# Designing a minibinder against a MarR family regulator

The target was a MarR family winged helix-turn-helix transcriptional regulator from Microbacterium.

Target sequence, possibly a single domain: CAVLAALTIHGEHTLGQLAERERVTAPSMNRTVSLLEDAGYVTRTPHEDDRRKVTIALTDAGRTVVDETVRRRDAWLEEALDGLTPAERQTLAAAAEIMRKVAER

Starting binder: SPEAFAERYSNLARAGILLFREQARKAGGEERERNLRKARDLYESAVKTIMRATGMTESQAASYFL

The predicted pose of the binder on its target:
């Protein structure tokens, strides 16, 4: 989820900041945030300086679901990599360097 | 589709990231730091590549690594 990623990487946001970052309208973002709030992954708290603004932040459950997703992706990929020969692992590492080099353009 | 590209590209990039992190765990000093830097650089370049190829936001592209 892009909203969970934004909160993980950049910390808490106002609703307006999230909408701007994700290039959607504020009502659309409010709907997304409400779904995440209903799932227990984010909270809304009143902004200290402006009570019309709310701050959106990850809950403990939100951080946990992100961490578990990362761990599952890493685990299955590590298992797949264990099936490679040392030569294949070297080739993959070299290819990763080329991917980085091409992307720097 | 944009999602299929992002999923496949991120899987390839993540494989490289994990290999660099594995090399770093086996090493110390300069070699460790070099491999951690390679992993970080690959992550950053992969996010940018997905964004350029698909039009996704940074958060959308990064979510394939979280």
């Amino acid at each position: 989820c892009a909203v969970l990623a934004a909160l993980t990487i950049h910390g808490e946001h106002t609703l307006g900041q999230l909408a701007e970052r994700e290039r959607v309208t504020a009502p659309s973002m409010n709907r997304t945030v409400s779904l995440l709030e209903d799932a227990g992954y984010v909270t809304r708290t009143p902004h200290e300086d402006d009570r019309r603004k709310v701050t959106i932040a990850l809950t403990d459950a939100g951080r946990t679901v992100v961490d578990e997703t990362v761990r599952r992706r890493d685990a299955w990929l590590e298992e797949a990599l264990d099936g490679l020969t040392p030569a294949e692992r070297q080739t993959l590492a070299a290819a990763a360097e080329i991917m980085r080099k091409v992307a720097e353009r | 589709s944009p999602e299929a590209f992002a999923e496949r590209y991120s899987n390839l990039a993540r494989a490289g990231i994990l290999l660099f992190r594995e090399q770093a765990r086996k090493a110390g000093g300069e070699e460790r730091e070099r491999n951690l830097r390679k992993a970080r650089d690959l992550y950053e370049s992969a996010v940018k590549t997905i964004m350029r190829a698909t039009g996704m936001t940074e958060s959308q592209a990064a979510s394939y690594f979280l």

None of these binders was made or assayed, so all structures and binding effects are predictions.

## The binder's C-terminal half

The first mutant, L to K at position 66, was computed to be neutral, so the starting design was kept. At the binder's very end, leucine had rested against target A5 and V70, with a backbone hydrogen bond to target R73. Lysine only grazed that surface, which suggests that the leucine's contacts had contributed little.

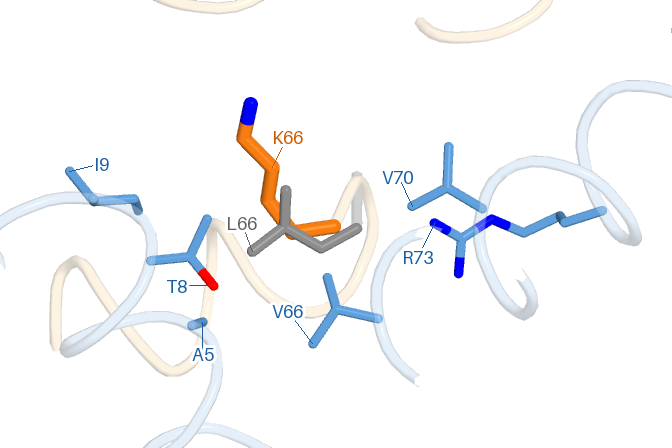
L to K at position 66, with the old side chain in gray, the new one in orange, and target A5, T8, I9, V66, V70 and R73 in blue. These views use one predicted model apiece and draw its polar contacts as dashes; the discussion ignores those that don't recur across predictions.

Combining T to I at position 57 with S to N at position 63 was computed to be unfavorable. In the loop before helix 3, isoleucine still lay against target E22 and R23 but lacked threonine's hydroxyl, which had hydrogen-bonded to that glutamate. Binder E58 also lost its salt bridge to target R21. These losses may have outweighed the asparagine's new hydrogen bond to the backbone of target C1.

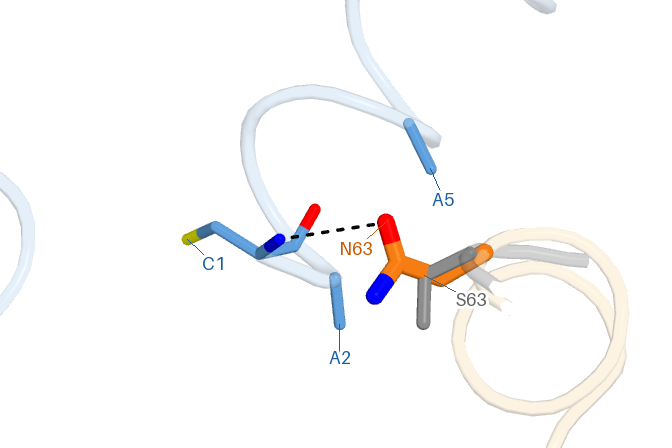
S to N at position 63, beside target C1, A2 and A5.

The next mutant paired R to S at position 52 with A to K at position 62 and made no appreciable computed difference. On helix 2, serine gave up arginine's hydrogen bond to the backbone of target A103, while the lysine on helix 3 reached target I9. New hydrogen bonds from binder S45 to the backbone of target M99 and R100 may have compensated. Neither substitution was kept.

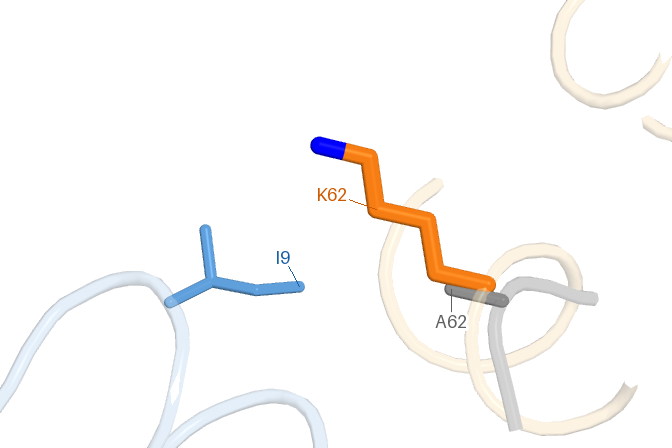
A to K at position 62, shown with target I9.

Together, S to A at position 45 and L to I at position 66 were computed to be favorable, and this mutant became the best design so far. Alanine kept serine's contact with target R100 and generally suits a helix better. Isoleucine lay against target A5, T8 and I9, leaving V70 and R73. Elsewhere, binder R14 gained a salt bridge to target D74, and the backbone of binder F65 bonded to target R73. Either substitution could have been responsible.

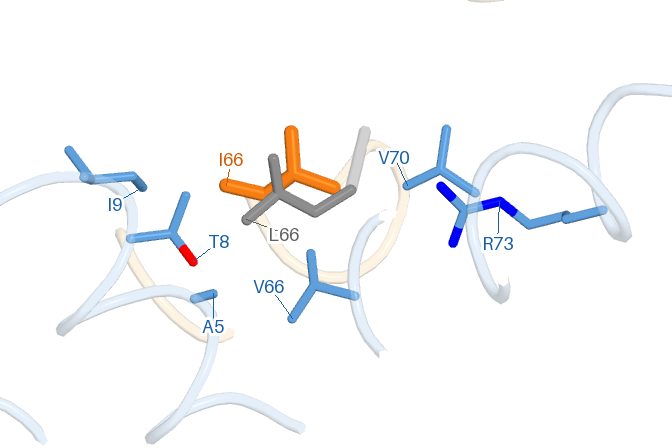
L to I at position 66, among target A5, T8, I9, V66, V70 and R73.

## Helices 1 and 3 around target R73

On that new background, R to N at position 14 was computed to be neutral and was not retained. This helix 1 arginine had touched target L77 and paired with target D74, but it also sat near the positive charge of target R73. Asparagine hydrogen-bonded to R73 instead, so relief from repulsion plausibly balanced the lost contacts.

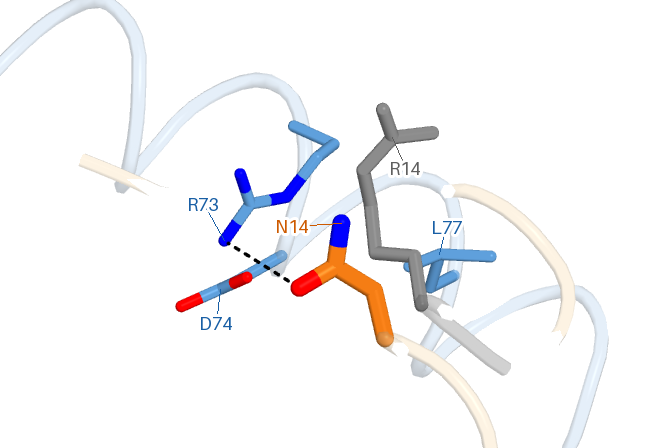
R to N at position 14, facing target R73, D74 and L77.

A mutant carrying L to Y at position 18 and F to L at position 65 was computed to be unfavorable. Where leucine had met target D74 and L77, the bulkier tyrosine met L77, E78 and L81, and binder R14 lost its salt bridge. Position 65 also lost its backbone hydrogen bond to target R73, although binder I66 gained one. The cost could have arisen at either site.

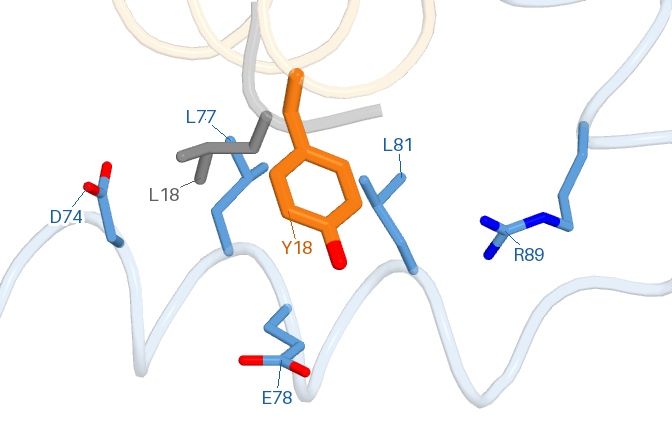
L to Y at position 18, with target D74, L77, E78, L81 and R89.

Changing Q to E at position 60 left predicted binding about level, and glutamine stayed. On helix 3, it had only brushed target A2 and E22, whereas glutamate settled against A2. A small nonpolar neighbor presumably had little to offer the added charge.

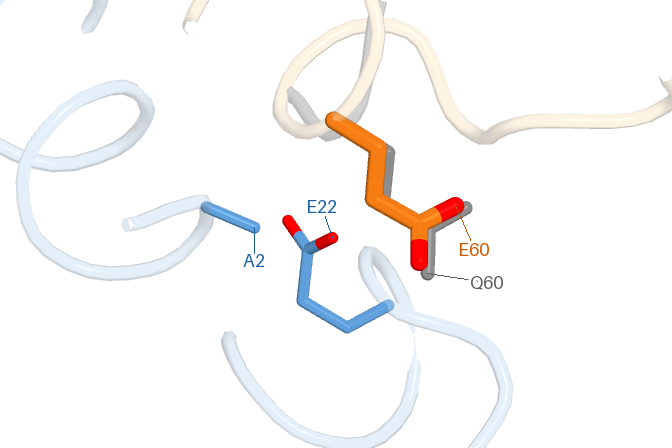
Q to E at position 60, near target A2 and E22.

Substituting Y to K at position 64 and F to Y at position 65 was computed to be strongly unfavorable. Both positions lost their backbone hydrogen bonds to target R73, binder I66 left target A5 and T8, and binder E58 lost its salt bridge to target R21. Because the bonds to R73 came from the main chain, the original aromatic pair may have acted indirectly, by holding the end of helix 3 in place.

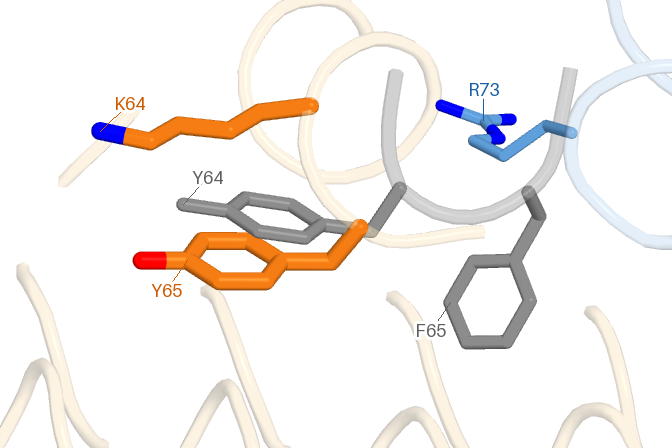
Y to K at position 64 and F to Y at position 65 near target R73, with the old binder laid onto the new pose.

## The loop and helix 3, from target E22 to R73

The pairing of M to Y at position 56 with S to L at position 59 was computed to be highly unfavorable. Methionine had scarcely reached target R23, and tyrosine found no stable partner. Leucine kept serine's contacts with target A2 and A6 but could not hydrogen-bond to target E22, and binder T57 lost its bond there too. Crowding a carboxylate with hydrocarbon while removing its partners was a likely cost, though position 56 may have contributed.

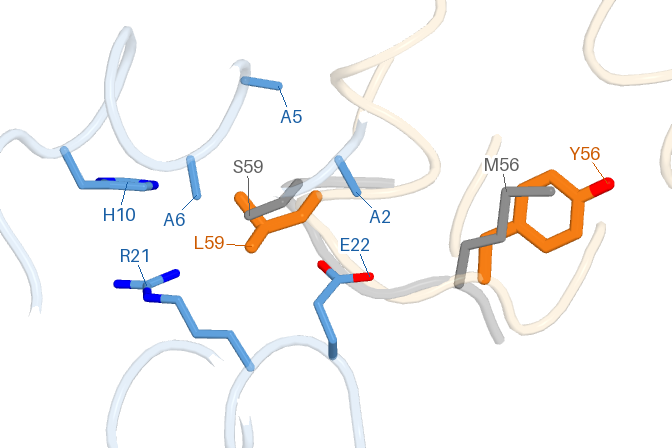
S to L at position 59 and M to Y at position 56, with target A2, A5, A6, H10, R21 and E22.

For Y to F at position 43 with F to W at position 65, the computed effect was unfavorable. Position 43, on helix 2, lost a faint contact with target I9, and binder A15 drew away from target L77. Tryptophan preserved the backbone hydrogen bond to target R73. These small changes did not clearly explain the result.

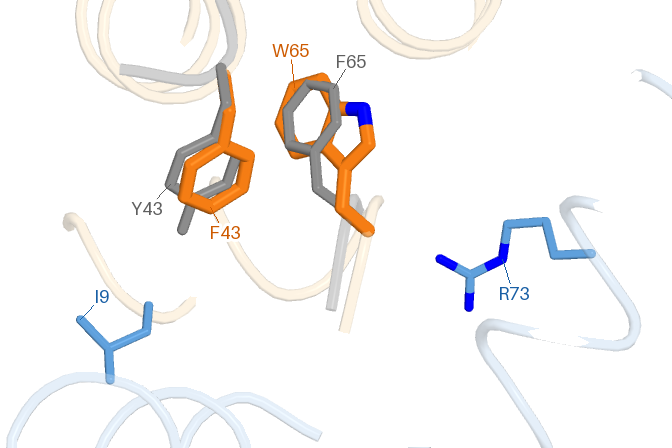
Y to F at position 43 and F to W at position 65, with target I9 and R73.

By itself, S to P at position 63 was computed to be strongly unfavorable. Its backbone hydrogen bond to target R73 survived, but binder T57 came away from target E22, and binder R14 from target L77. Proline lacks an amide hydrogen and restricts the backbone, so it may have distorted helix 3 and shifted the preceding loop.

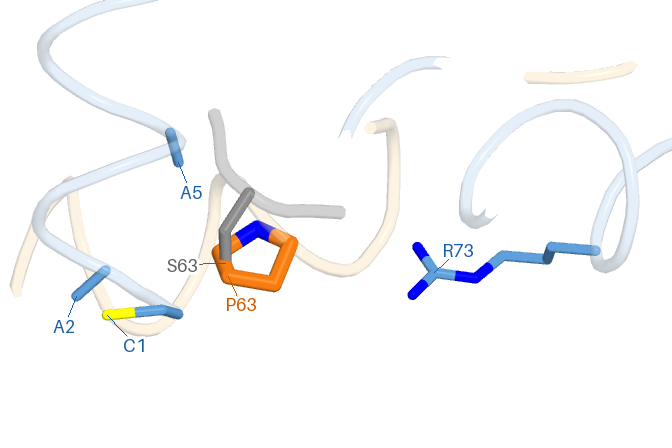
S to P at position 63, beside target C1, A2, A5 and R73.

Next came L to V at position 19 with S to A at position 59, a mutant computed to be unfavorable. On helix 1, the shorter valine retained target L92 and A93 but no longer reached R89. Alanine sat against target A5 and A6 with no hydroxyl for target E22, and the salt bridge from binder E58 disappeared. As with leucine at 59, the result fitted a role for the serine's hydrogen bond without isolating it.

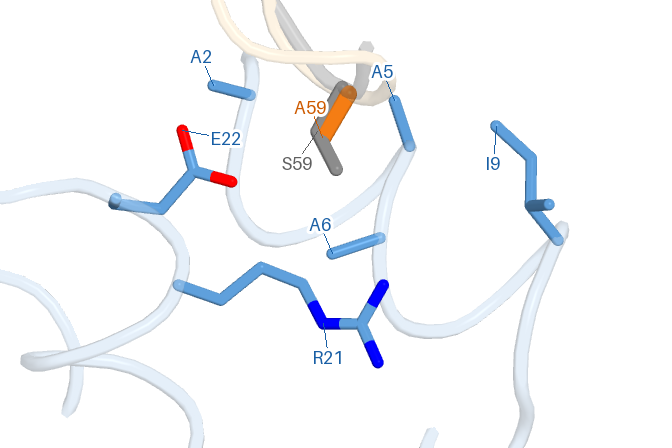
S to A at position 59, among target A2, A5, A6, I9, R21 and E22.

## Along helix 1 and at the binder's tail

The substitution Q to R at position 23 was computed to be favorable and was carried forward. Glutamine had made no lasting contact, whereas the longer arginine hydrogen-bonded to target Q90. Binder L12 also came against target M99. The added reach probably helped, and here the gain could be traced to a single substitution.

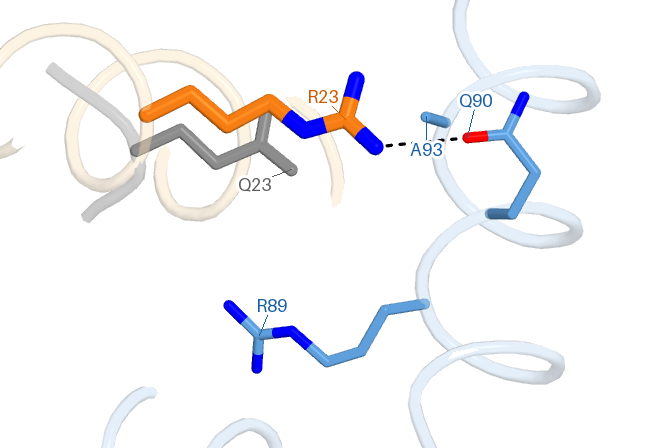
Q to R at binder position 23, with target R89, Q90 and A93.

Against the best design so far, R to Q at position 14 with L to E at position 18 was computed to be neutral, and neither was adopted. Glutamine removed the like-charge pairing with target R73 but gave up the salt bridge to target D74. Glutamate lay along target L77, E78 and L81, bringing its negative charge close to E78. One repulsion may simply have replaced another, and binder R23 also lost its bond to target Q90.

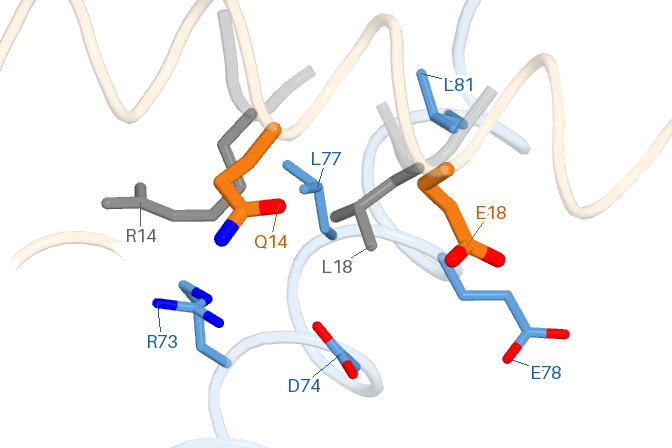
R to Q at position 14 and L to E at position 18, facing target R73, D74, L77, E78 and L81.

Introducing A to F at position 62 and I to F at position 66 was computed to be unfavorable. Binder F62 leaned on target I9, while F66 kept isoleucine's contacts and added target V66 and V70. A backbone hydrogen bond to target R73 appeared at position 66 and vanished at binder S63. The broader contact did not explain the decline, though fitting both rings may have strained this end of the binder.

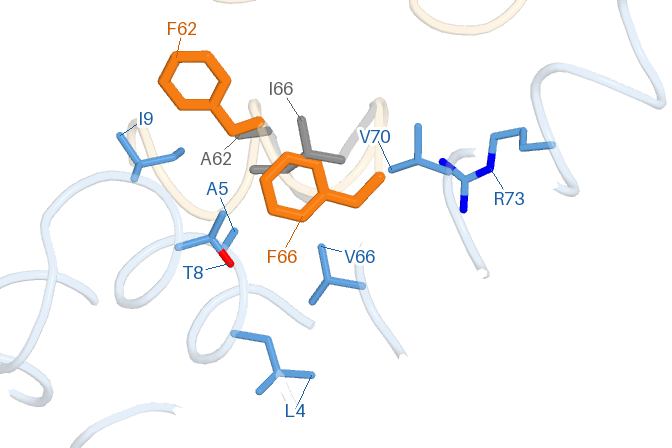
A to F at position 62 and I to F at position 66, with target L4, A5, T8, I9, V66, V70 and R73.

With Y to W at position 9 and G to I at position 16, the computed effect was favorable, and both joined the best design so far. Tryptophan rested on target M99 as tyrosine had. Glycine had hardly touched target A96, whereas isoleucine reached L92 and A95, and binder L42 closed onto target A96 and M99. Fuller nonpolar packing, perhaps with a steadier helix 1, seemed to outweigh the lost salt bridge between binder K38 and target E97. The substitutions' separate shares remained unknown.

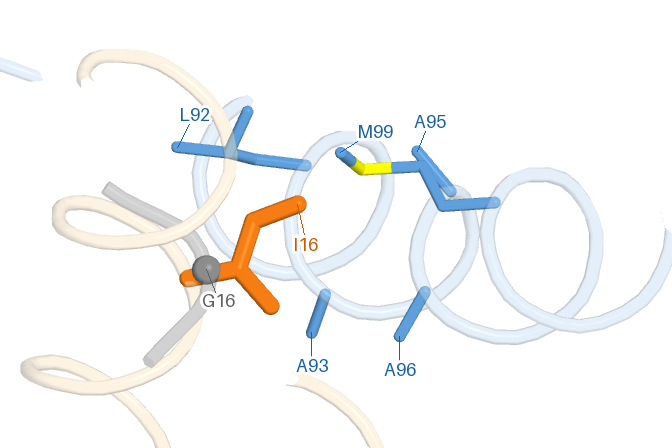
G to I at position 16, among target L92, A93, A95, A96 and M99.

A mutant with N to L at position 11 and K to E at position 38 was computed to be neither favorable nor unfavorable and was set aside. Leucine pressed against target L77, which asparagine had only skimmed. On helix 2, glutamate formed a salt bridge to target R100, where lysine by then had no steady partner. These plausible contacts brought no clear gain, for no evident reason.

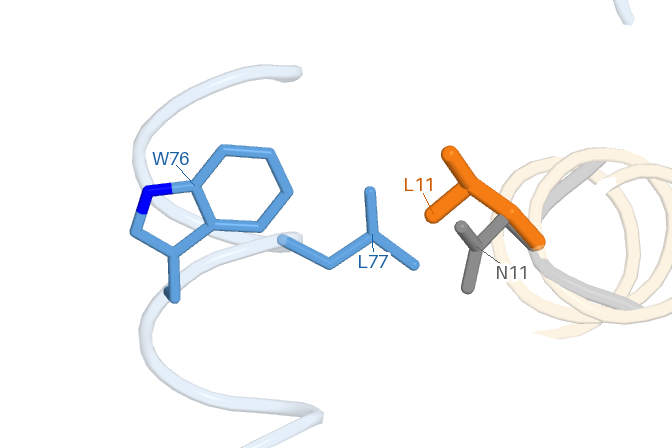
N to L at position 11, beside target W76 and L77.

## The whole interface

The best design overall carried Y to W at position 9, G to I at position 16, Q to R at position 23, S to A at position 45 and L to I at position 66. Together these were computed to be strongly favorable relative to the start, with a confidently predicted interface.

Final binder: SPEAFAERWSNLARAIILLFRERARKAGGEERERNLRKARDLYEAAVKTIMRATGMTESQAASYFI

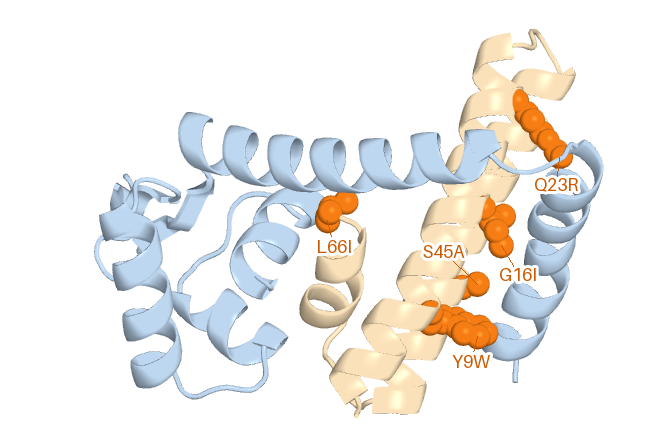
The final complex, with the target in pale blue, the binder in pale orange and side chains that differ from the start as orange spheres.

The predictions favored a nonpolar face on helix 1, with binder W9, L12, I16, L18, L19 and F20, helped by L42 on helix 2, covering the target from L77 to M99. Long charged side chains suited its edge, where binder E22 paired with target R89. Arginine was favored at binder position 23, although its bond to target Q90 did not persist in the final model.

In the loop and helix 3, the predictions favored small hydroxyl-bearing residues, binder T57 and S59, as partners for target E22. They also favored keeping binder Y64 and F65, whose backbones bonded to target R73. Isoleucine at 66 was favored in company with alanine at 45, while positions 14 and 60 tolerated other polar residues.

The clearest substitution to avoid was proline at 63. Paired substitutions also argued, less directly, against removing the hydroxyls at 57 and 59, replacing the aromatics at 64 and 65, shortening L19, or adding rings at 18, 62 and 66. Extra contacts did not guarantee better predicted binding, and every mutant that lost a hydrogen bond to target E22 was computed to be unfavorable.